Editing a minibinder against an SMI1/KNR4 family protein

The target is an SMI1/KNR4 family protein from Streptosporangiaceae.

Target sequence: MAHEDLVAHYQRLLDVAQFLETGLSWTAVQPLVEPMGIEDVAASVAGPGFGIEESEVEGDGVFIDESGPSIMLLDLEGGLFSHYEPSRLERLSAGARVWHLEWNVNGNGALAYAADGRLRLVMPDLRPADVYGPDPHALDHLLRRLPEPSARLSHARAMSLVEVDSGAYLDLDWLDSPQCRVVFPGEE

Starting minibinder, 94 residues: MKLKDLSEEELIELIIKLIKEVFKRRGLDPSKVNEEEVEEKVRRIEKDKLTTPEGFIDNLIHLSIKLAGRQNPNVDPEGIAKVVKEIVKEKGIN

Predicted complex (target, then binder):
């Protein structure tokens, strides 16, 4: 699929599933060393005693699925991951590449990338020119394909870059189907 | 202090002042704060979103980390977020 076709896909998704335009928390975990399944990722984020149950993708909840070569999480509750407090992203990245895309109702967003147990870069406001971190060039292979390499990424373009690099994807059929929901200990 | 009672210009001045205080506490150079960029961001945010305590803190953290990363790419986001919350509490901002 050509890159601009993928941007159009995510623009259509956001036009229909407008609740994602007002807030997103989307994380992709691509294992590099040992295979990882949904249970491995859920255990890392929720701790021992987690559960998995089938649920509609709506309201509150942390949803998890295999997606291409990755495990993805869609956090509709919010607060599971934050580029401000990166310990969960770093823990997941010990044997995996991890992409985290977030934005909120205030229009504050970021793309974060972690690998080798470390947060590598953060792109605040989805602006390539504002990238910071110990490995600020880690995503240059994606950014040089952009028509305007230093301009703020649209939400749809940011999602397209996550798919290109991680293989994880979202579509309307997935959102309209029951998916695995992570049950955190103490949640009853 | 009631954020909703402040004009847009007063909010801009307050946010710049607070970012500079964050920079001082984090050992960064407050003179390097890009005031024009802060002004542009504040003017784009709907006032009713910016003037809630949660919205104010979220935007102040976001701006502080972004601007700090330009001065030092090894910014400590958790440290900055903690300082922002401390300052907002100390000054009684609501």
């Amino acid at each position: 699929m050509a890159h601009e076709d993928l941007v159009a896909h995510y623009q259509r998704l956001l036009d229909v599933a407008q609740f994602l335009e007002t807030g997103l928390s989307w994380t992709a975990v691509q294992p590099l060393v040992e295979p990882m399944g949904i249970e491995d990722v859920a255990a890392s984020v929720a701790g021992p005693g987690f559960g998995i149950e089938e649920s509609e993708v709506e309201g509150d909840g942390v949803f998890i699925d295999e997606s291409g070569p990755s495990i993805m999480l869609l956090d509709l509750e919010g607060g599971l991951f934050s580029h401000y407090e990166p310990s969960r992203l770093e823990r997941l990245s010990a044997g995996a590449r991890v992409w985290h895309l977030e934005w909120n109702v205030n229009g504050n967003g970021a793309l974060a990338y972690a690998a080798d147990g470390r947060l590598r870069l953060v792109m605040p406001d989805l602006r390539p020119a504002d990238v910071y971190g110990p490995d600020p060039h880690a995503l240059d292979h994606l950014l040089r394909r952009l028509p305007e390499p230093s301009a703020r990424l649209s939400h749809a373009r940011a999602m397209s870059l996550v798919e290109v690099d991680s293989g994880a994807y979202l579509d309307l059929d997935w959102l309209d189907s029951p998916q695995c929901r992570v049950v955190f200990p103490g949640e009853e | 202090m009631k954020l909703k009672d402040l004009s847009e210009e007063e909010l801009i001045e307050l946010i710049i002042k607070l970012i500079k205080e964050v920079f001082k506490r984090r050992g960064l150079d407050p003179s390097k704060v890009n005031e024009e960029e802060v002004e542009e961001k504040v003017r784009r945010i709907e006032k009713d979103k910016l003037t809630t305590p949660e919205g104010f803190i979220d935007n102040l953290i976001h701006l502080s980390i972004k601007l700090a990363g330009r001065q030092n790419p090894n910014v400590d986001p958790e440290g900055i977020a903690k300082v922002v919350k401390e300052i907002v509490k100390e000054k009684g901002i609501n």

Every structure and binding effect described here is computed, not measured.

The first variant carries P77V, in helix 5 of the binder, where Pro77 rests against the target's Tyr84. It is inferior by the score to its parent, the best design so far. The valine version cannot be placed on the target with confidence. Proline's compact ring often sits well against an aromatic side chain, and a branched valine may not reproduce that fit.

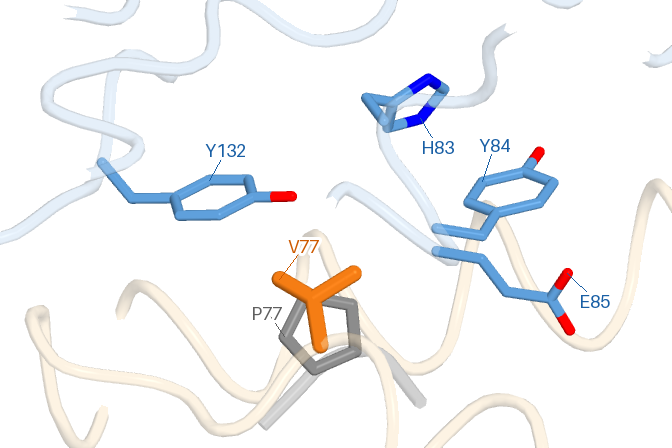
P77V beside target residues His83, Tyr84, Glu85 and Tyr132, with the old side chain in gray, the new one in orange and the target's residues in blue. Throughout, dashed lines are the polar contacts of just the one model drawn; some don't hold up in repeat predictions, and the text doesn't count them.

H62F changes a helix 4 histidine that lies against the target's Asn108 and Asp125 and hydrogen bonds to the aspartate. The edit is predicted to be harmful, and no reliable arrangement of the complex emerges. Phenylalanine keeps a ring but cannot make the hydrogen bond, which this polar patch probably needs.

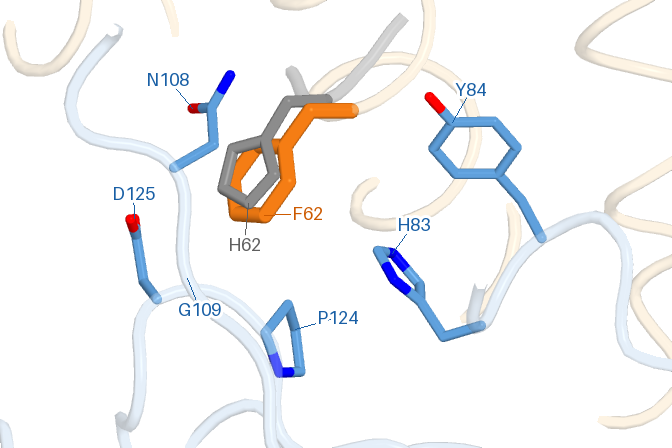
H62F with target residues His83, Tyr84, Asn108, Gly109, Pro124 and Asp125.

Also in helix 4, P53L replaces a proline that has no consistent contact with the target. The change is predicted to be neutral and is not kept. Leucine finds no partner either, which likely explains the indifference.

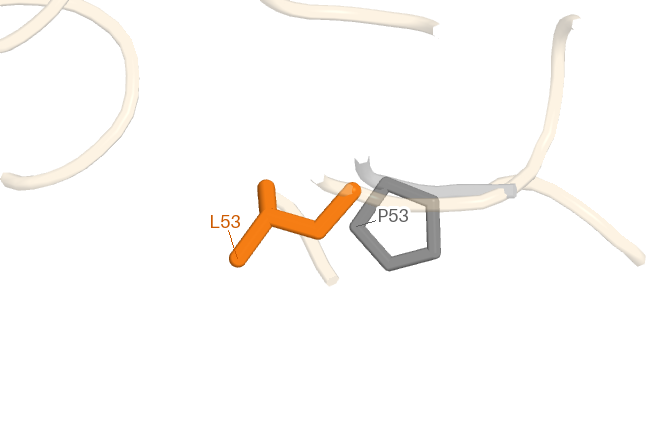
P53L, with no target residue near enough to draw.

The next variant combines R70N and E78D. The binder's Arg70, in helix 4, forms a salt bridge with the target's Asp130. Its Glu78, in helix 5, touches the target's Glu85 and Pro86 and shares a backbone hydrogen bond with Tyr84. Together the edits are predicted to be deleterious, and the binder's placement becomes uncertain. Losing the salt bridge is a plausible cause, but the two effects cannot be separated here.

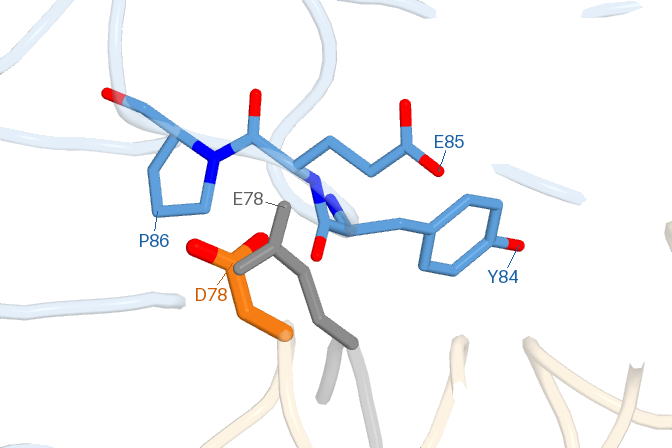
E78D with target residues Tyr84, Glu85 and Pro86.

D58F alters a helix 4 aspartate that hydrogen bonds to the target's Asn104, Asn106 and Asn108. By the score, this variant is inferior, and it yields no trustworthy model of the complex. A carboxylate is well suited to accepting hydrogen bonds from clustered asparagines, whereas a bulky nonpolar ring would presumably leave them unsatisfied.

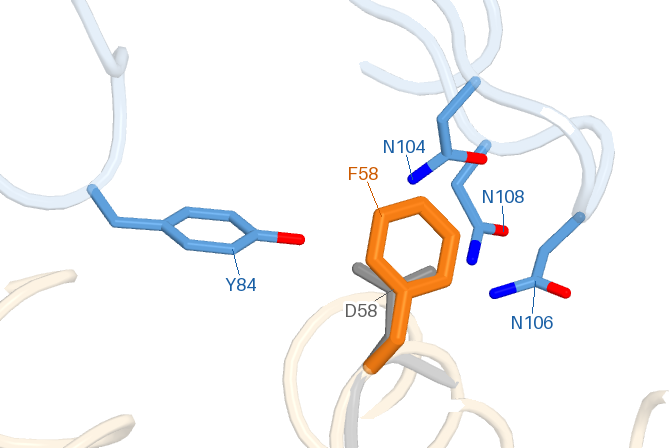
D58F, laid onto the parent's pose, with target residues Tyr84, Asn104, Asn106 and Asn108.

One position along, N59Y replaces an asparagine that hydrogen bonds to the target's Asn108. The edit is predicted to be harmful. The new contacts cannot be read with confidence, but tyrosine may be too long to put its polar group where the amide sits.

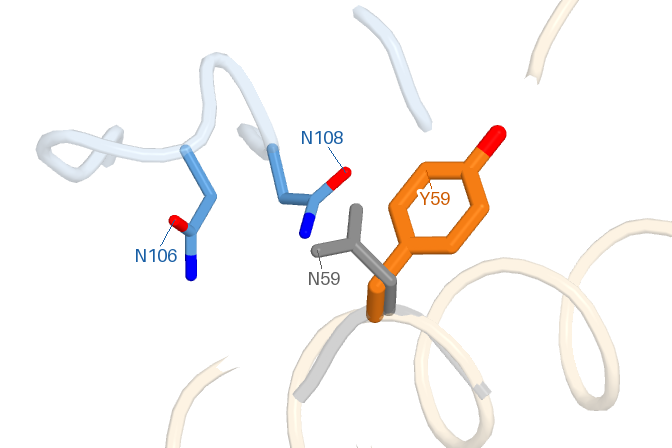
N59Y, laid onto the parent's pose, with target residues Asn106 and Asn108.

N34D falls in a binder loop, where Asn34 makes no lasting contact with the target. This variant is superior by the score and becomes the parent. Asp34 does not engage the target either, so the contacts do not explain the gain.

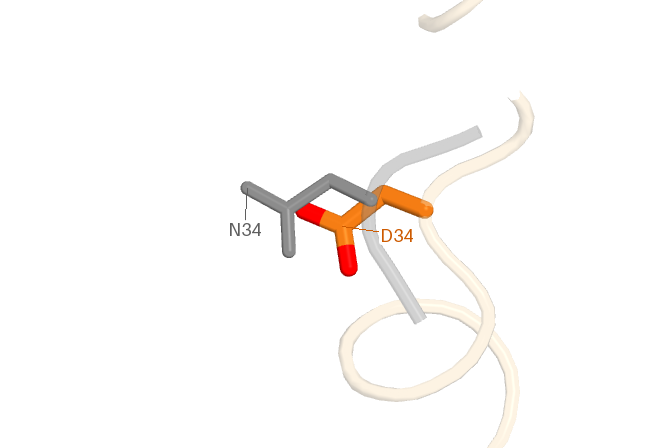
N34D, with no target residue within drawing range.

In helix 2, K41Y replaces a lysine that hydrogen bonds to the target's Asn108 and to the backbone of its Asn106. The edit is predicted to be strongly deleterious, leaving no dependable binding arrangement. A flexible lysine can likely bring its amine to both partners in a way that a rigid ring cannot.

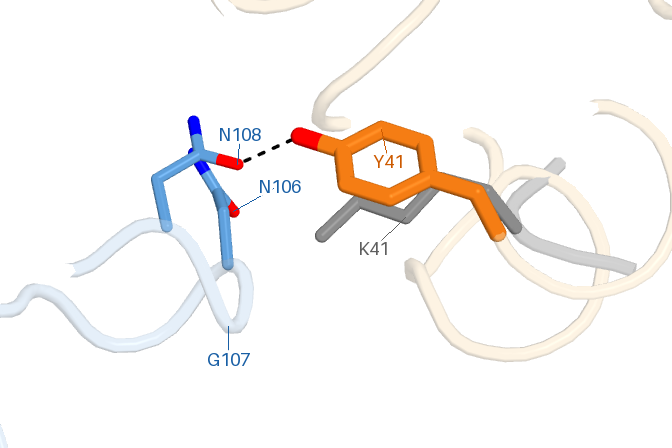
K41Y with target residues Asn106, Gly107 and Asn108.

K49L lies in helix 3, where Lys49 only grazes the target's Val105 and Asn106. It is predicted to be beneficial and is carried forward. Leu49 settles against Val105, a natural pairing of nonpolar side chains that may account for the gain in this particular parent.

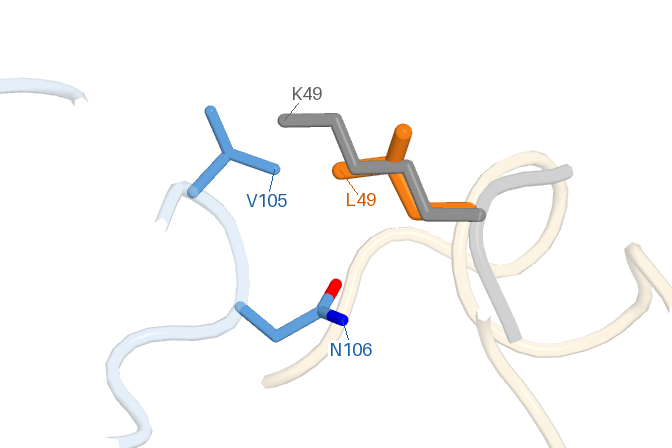
K49L with target residues Val105 and Asn106.

R70G edits the binder's Arg70 alone. In the parent, this arginine pairs with the target's Asp130 while sitting near the like-charged Arg127. The variant is far inferior by the score. Gly70 has no stable contact, and the losses spread: the binder's Lys41 and Pro73 lose their hydrogen bonds to the target's backbone at Asn106 and Gly133, and its Pro77 leaves the target's Tyr132. The binder's Arg44 also comes near the target's Arg152. The salt bridge probably helps hold the binder in position, and glycine may loosen the helix too.

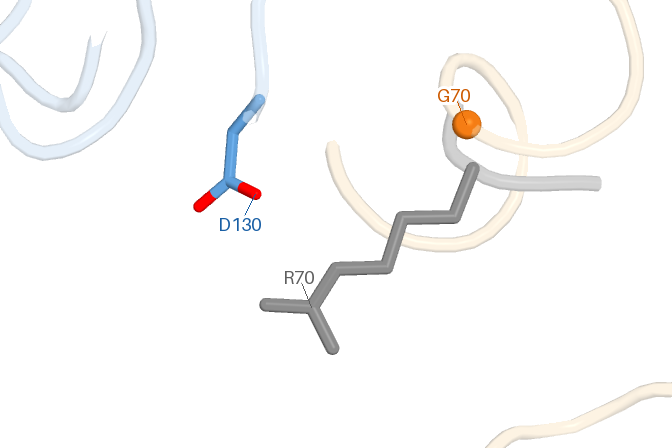
R70G with target residue Asp130.

E37D shortens a helix 2 glutamate that sits close to the negative charges of the target's Asp125 and Asp130. The change is predicted to be harmful. Asp37 is clear of Asp125 but still near Asp130, and the binder's Pro77 loses touch with the target's Tyr132. That lost packing may outweigh any relief from repulsion, though its link to the edit is unclear.

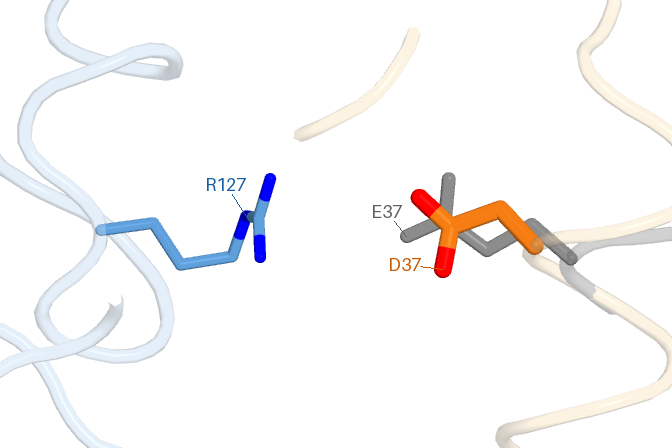
E37D with target residue Arg127.

G55L adds a side chain in helix 4, where Gly55 just brushes the target's Asn106. The result is inferior by the score. Leu55 gains no regular partner, the binder's Asp58 loses its hydrogen bonds to the target's Asn106 and Asn108, and the binder's Arg44 approaches the target's Arg152. The added bulk seems to disturb the neighboring polar network.

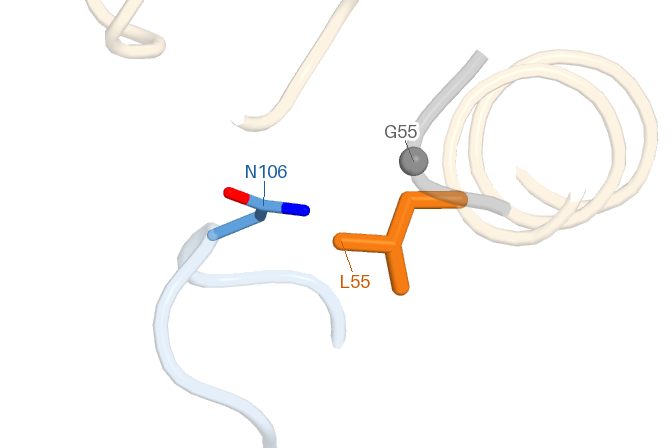
G55L with target residue Asn106.

K41Q returns to the binder lysine that bonds to the target's Asn108 and Asn106 backbone. This edit is predicted to be very harmful. Gln41 keeps the bond to Asn108 but not the one to Asn106, and the binder's Asp58 and Asn59 lose their hold on Asn106 as well. Its Arg44 again nears the target's Arg152. With tyrosine and glutamine both faring so poorly, the position appears to need lysine's flexible reach, its charged amine, or both.

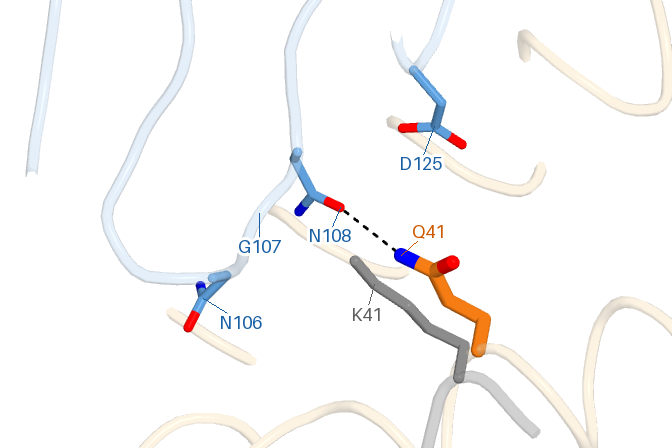
K41Q with target residues Asn106, Gly107, Asn108 and Asp125.

In helix 5, A81F replaces an alanine that touches the target's Tyr84. The edit is predicted to be helpful and joins the parent. Phe81 lies against both Tyr84 and Glu85 of the target. The broader ring probably buries more surface, enough to offset two side effects: the binder's Glu78 now sits near the like-charged Glu85, and its Asn59 no longer rests on the target's Asn106.

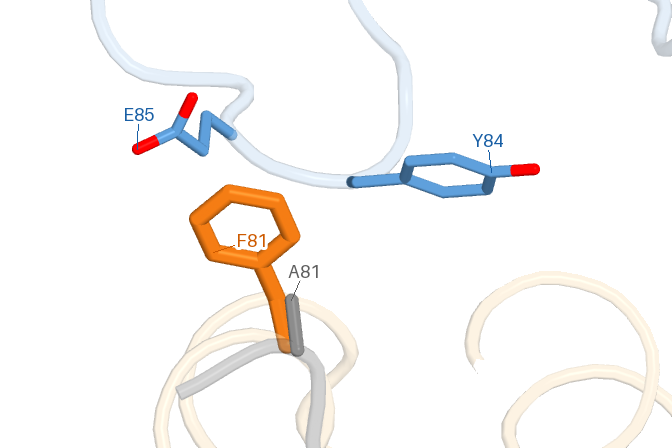
A81F with target residues Tyr84 and Glu85.

Another variant pairs I45T with I80V. Ile45, in a binder loop, skims the target's Asn106, while Ile80, in helix 5, has no persistent target contact. The pair is superior by the score, and both edits are kept. Neither new residue engages the target, and the backbone hydrogen bond between the binder's Glu78 and the target's Tyr84 disappears. The contacts offer no explanation, and neither edit can be credited alone.

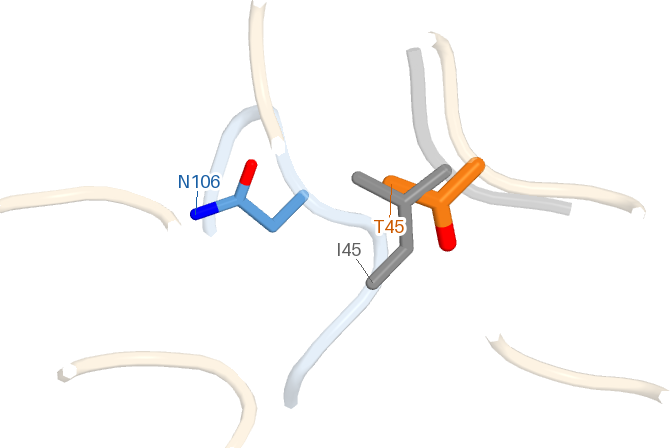
I45T with target residue Asn106.

L49K restores the original lysine in helix 3, in place of the leucine that leans on the target's Val105. The reversal is predicted to be neutral, so the parent keeps leucine. Lys49 once more makes only glancing contact with the target's Val105 and Asn106. The earlier advantage of leucine may depend on the surrounding sequence, which has since changed at binder positions 45, 80 and 81.

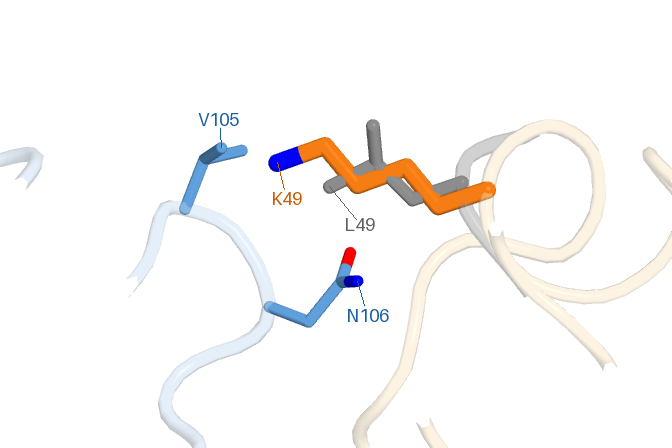
L49K with target residues Val105 and Asn106.

S64V changes a helix 4 serine with no sustained contact with the target. It is predicted to be deleterious. Val64 makes no such contact either, although the binder's Asn59 regains its contact with the target's Asn106, and the binder's Glu78 its backbone bond to the target's Tyr84. These gains do not explain the result; perhaps a branched side chain fits poorly within the helix.

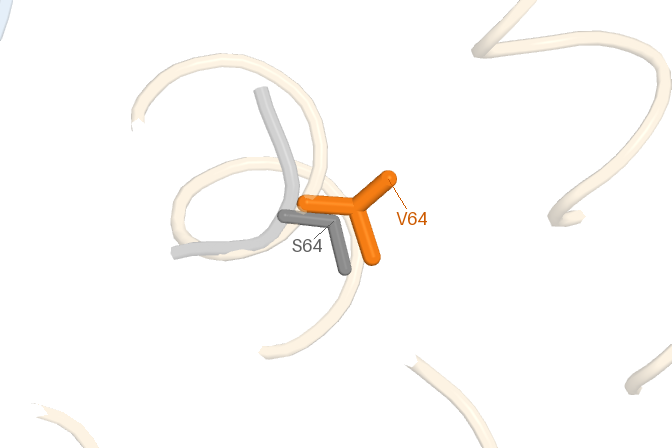
S64V, with no target residue close enough to appear.

The best design overall carries N34D, I45T, K49L, I80V and A81F. It is far superior to the starting design by the score, and its interface is predicted with confidence.

Final sequence: MKLKDLSEEELIELIIKLIKEVFKRRGLDPSKVDEEEVEEKVRRTEKDLLTTPEGFIDNLIHLSIKLAGRQNPNVDPEGVFKVVKEIVKEKGIN

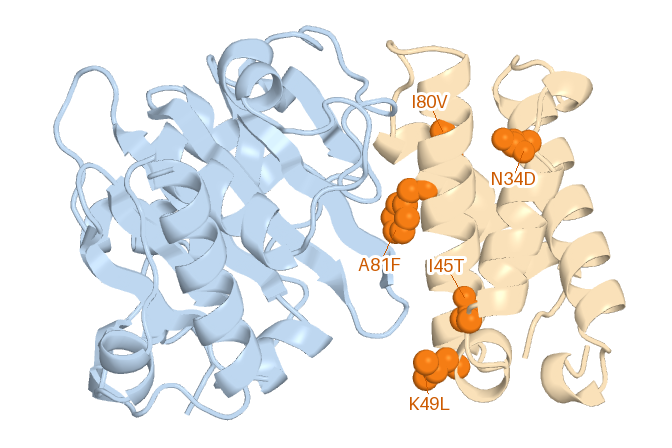
The whole final complex, with the target in pale blue, the binder in pale orange and the side chains that differ from the start as orange spheres.

The predictions favor a binder that meets the target's Asn104, Asn106 and Asn108 with polar side chains: lysine at 41, aspartate at 58 and asparagine at 59, with glycine at 55 leaving room. Opposite the target's acidic Asp125 and Asp130, they favor a hydrogen-bonding histidine at 62 and a positive arginine at 70. The binder's Lys66 also forms a modelled salt bridge there, though no variant tests it.

Around the target's Tyr84 and Tyr132, the favored surface is nonpolar, with proline at 77 and phenylalanine at 81 alongside the binder's untested Ile61, Ile65 and Val75. Leucine at 49 suits the target's Val105 but appears dispensable in the final design, and the gains from N34D and the I45T and I80V pair show that positions without firm contacts can matter too. The predictions argue against putting aromatic or bulky nonpolar residues into the polar network, replacing the binder's Lys41 or Arg70, shortening its Glu37, and placing valine at 64 or 77.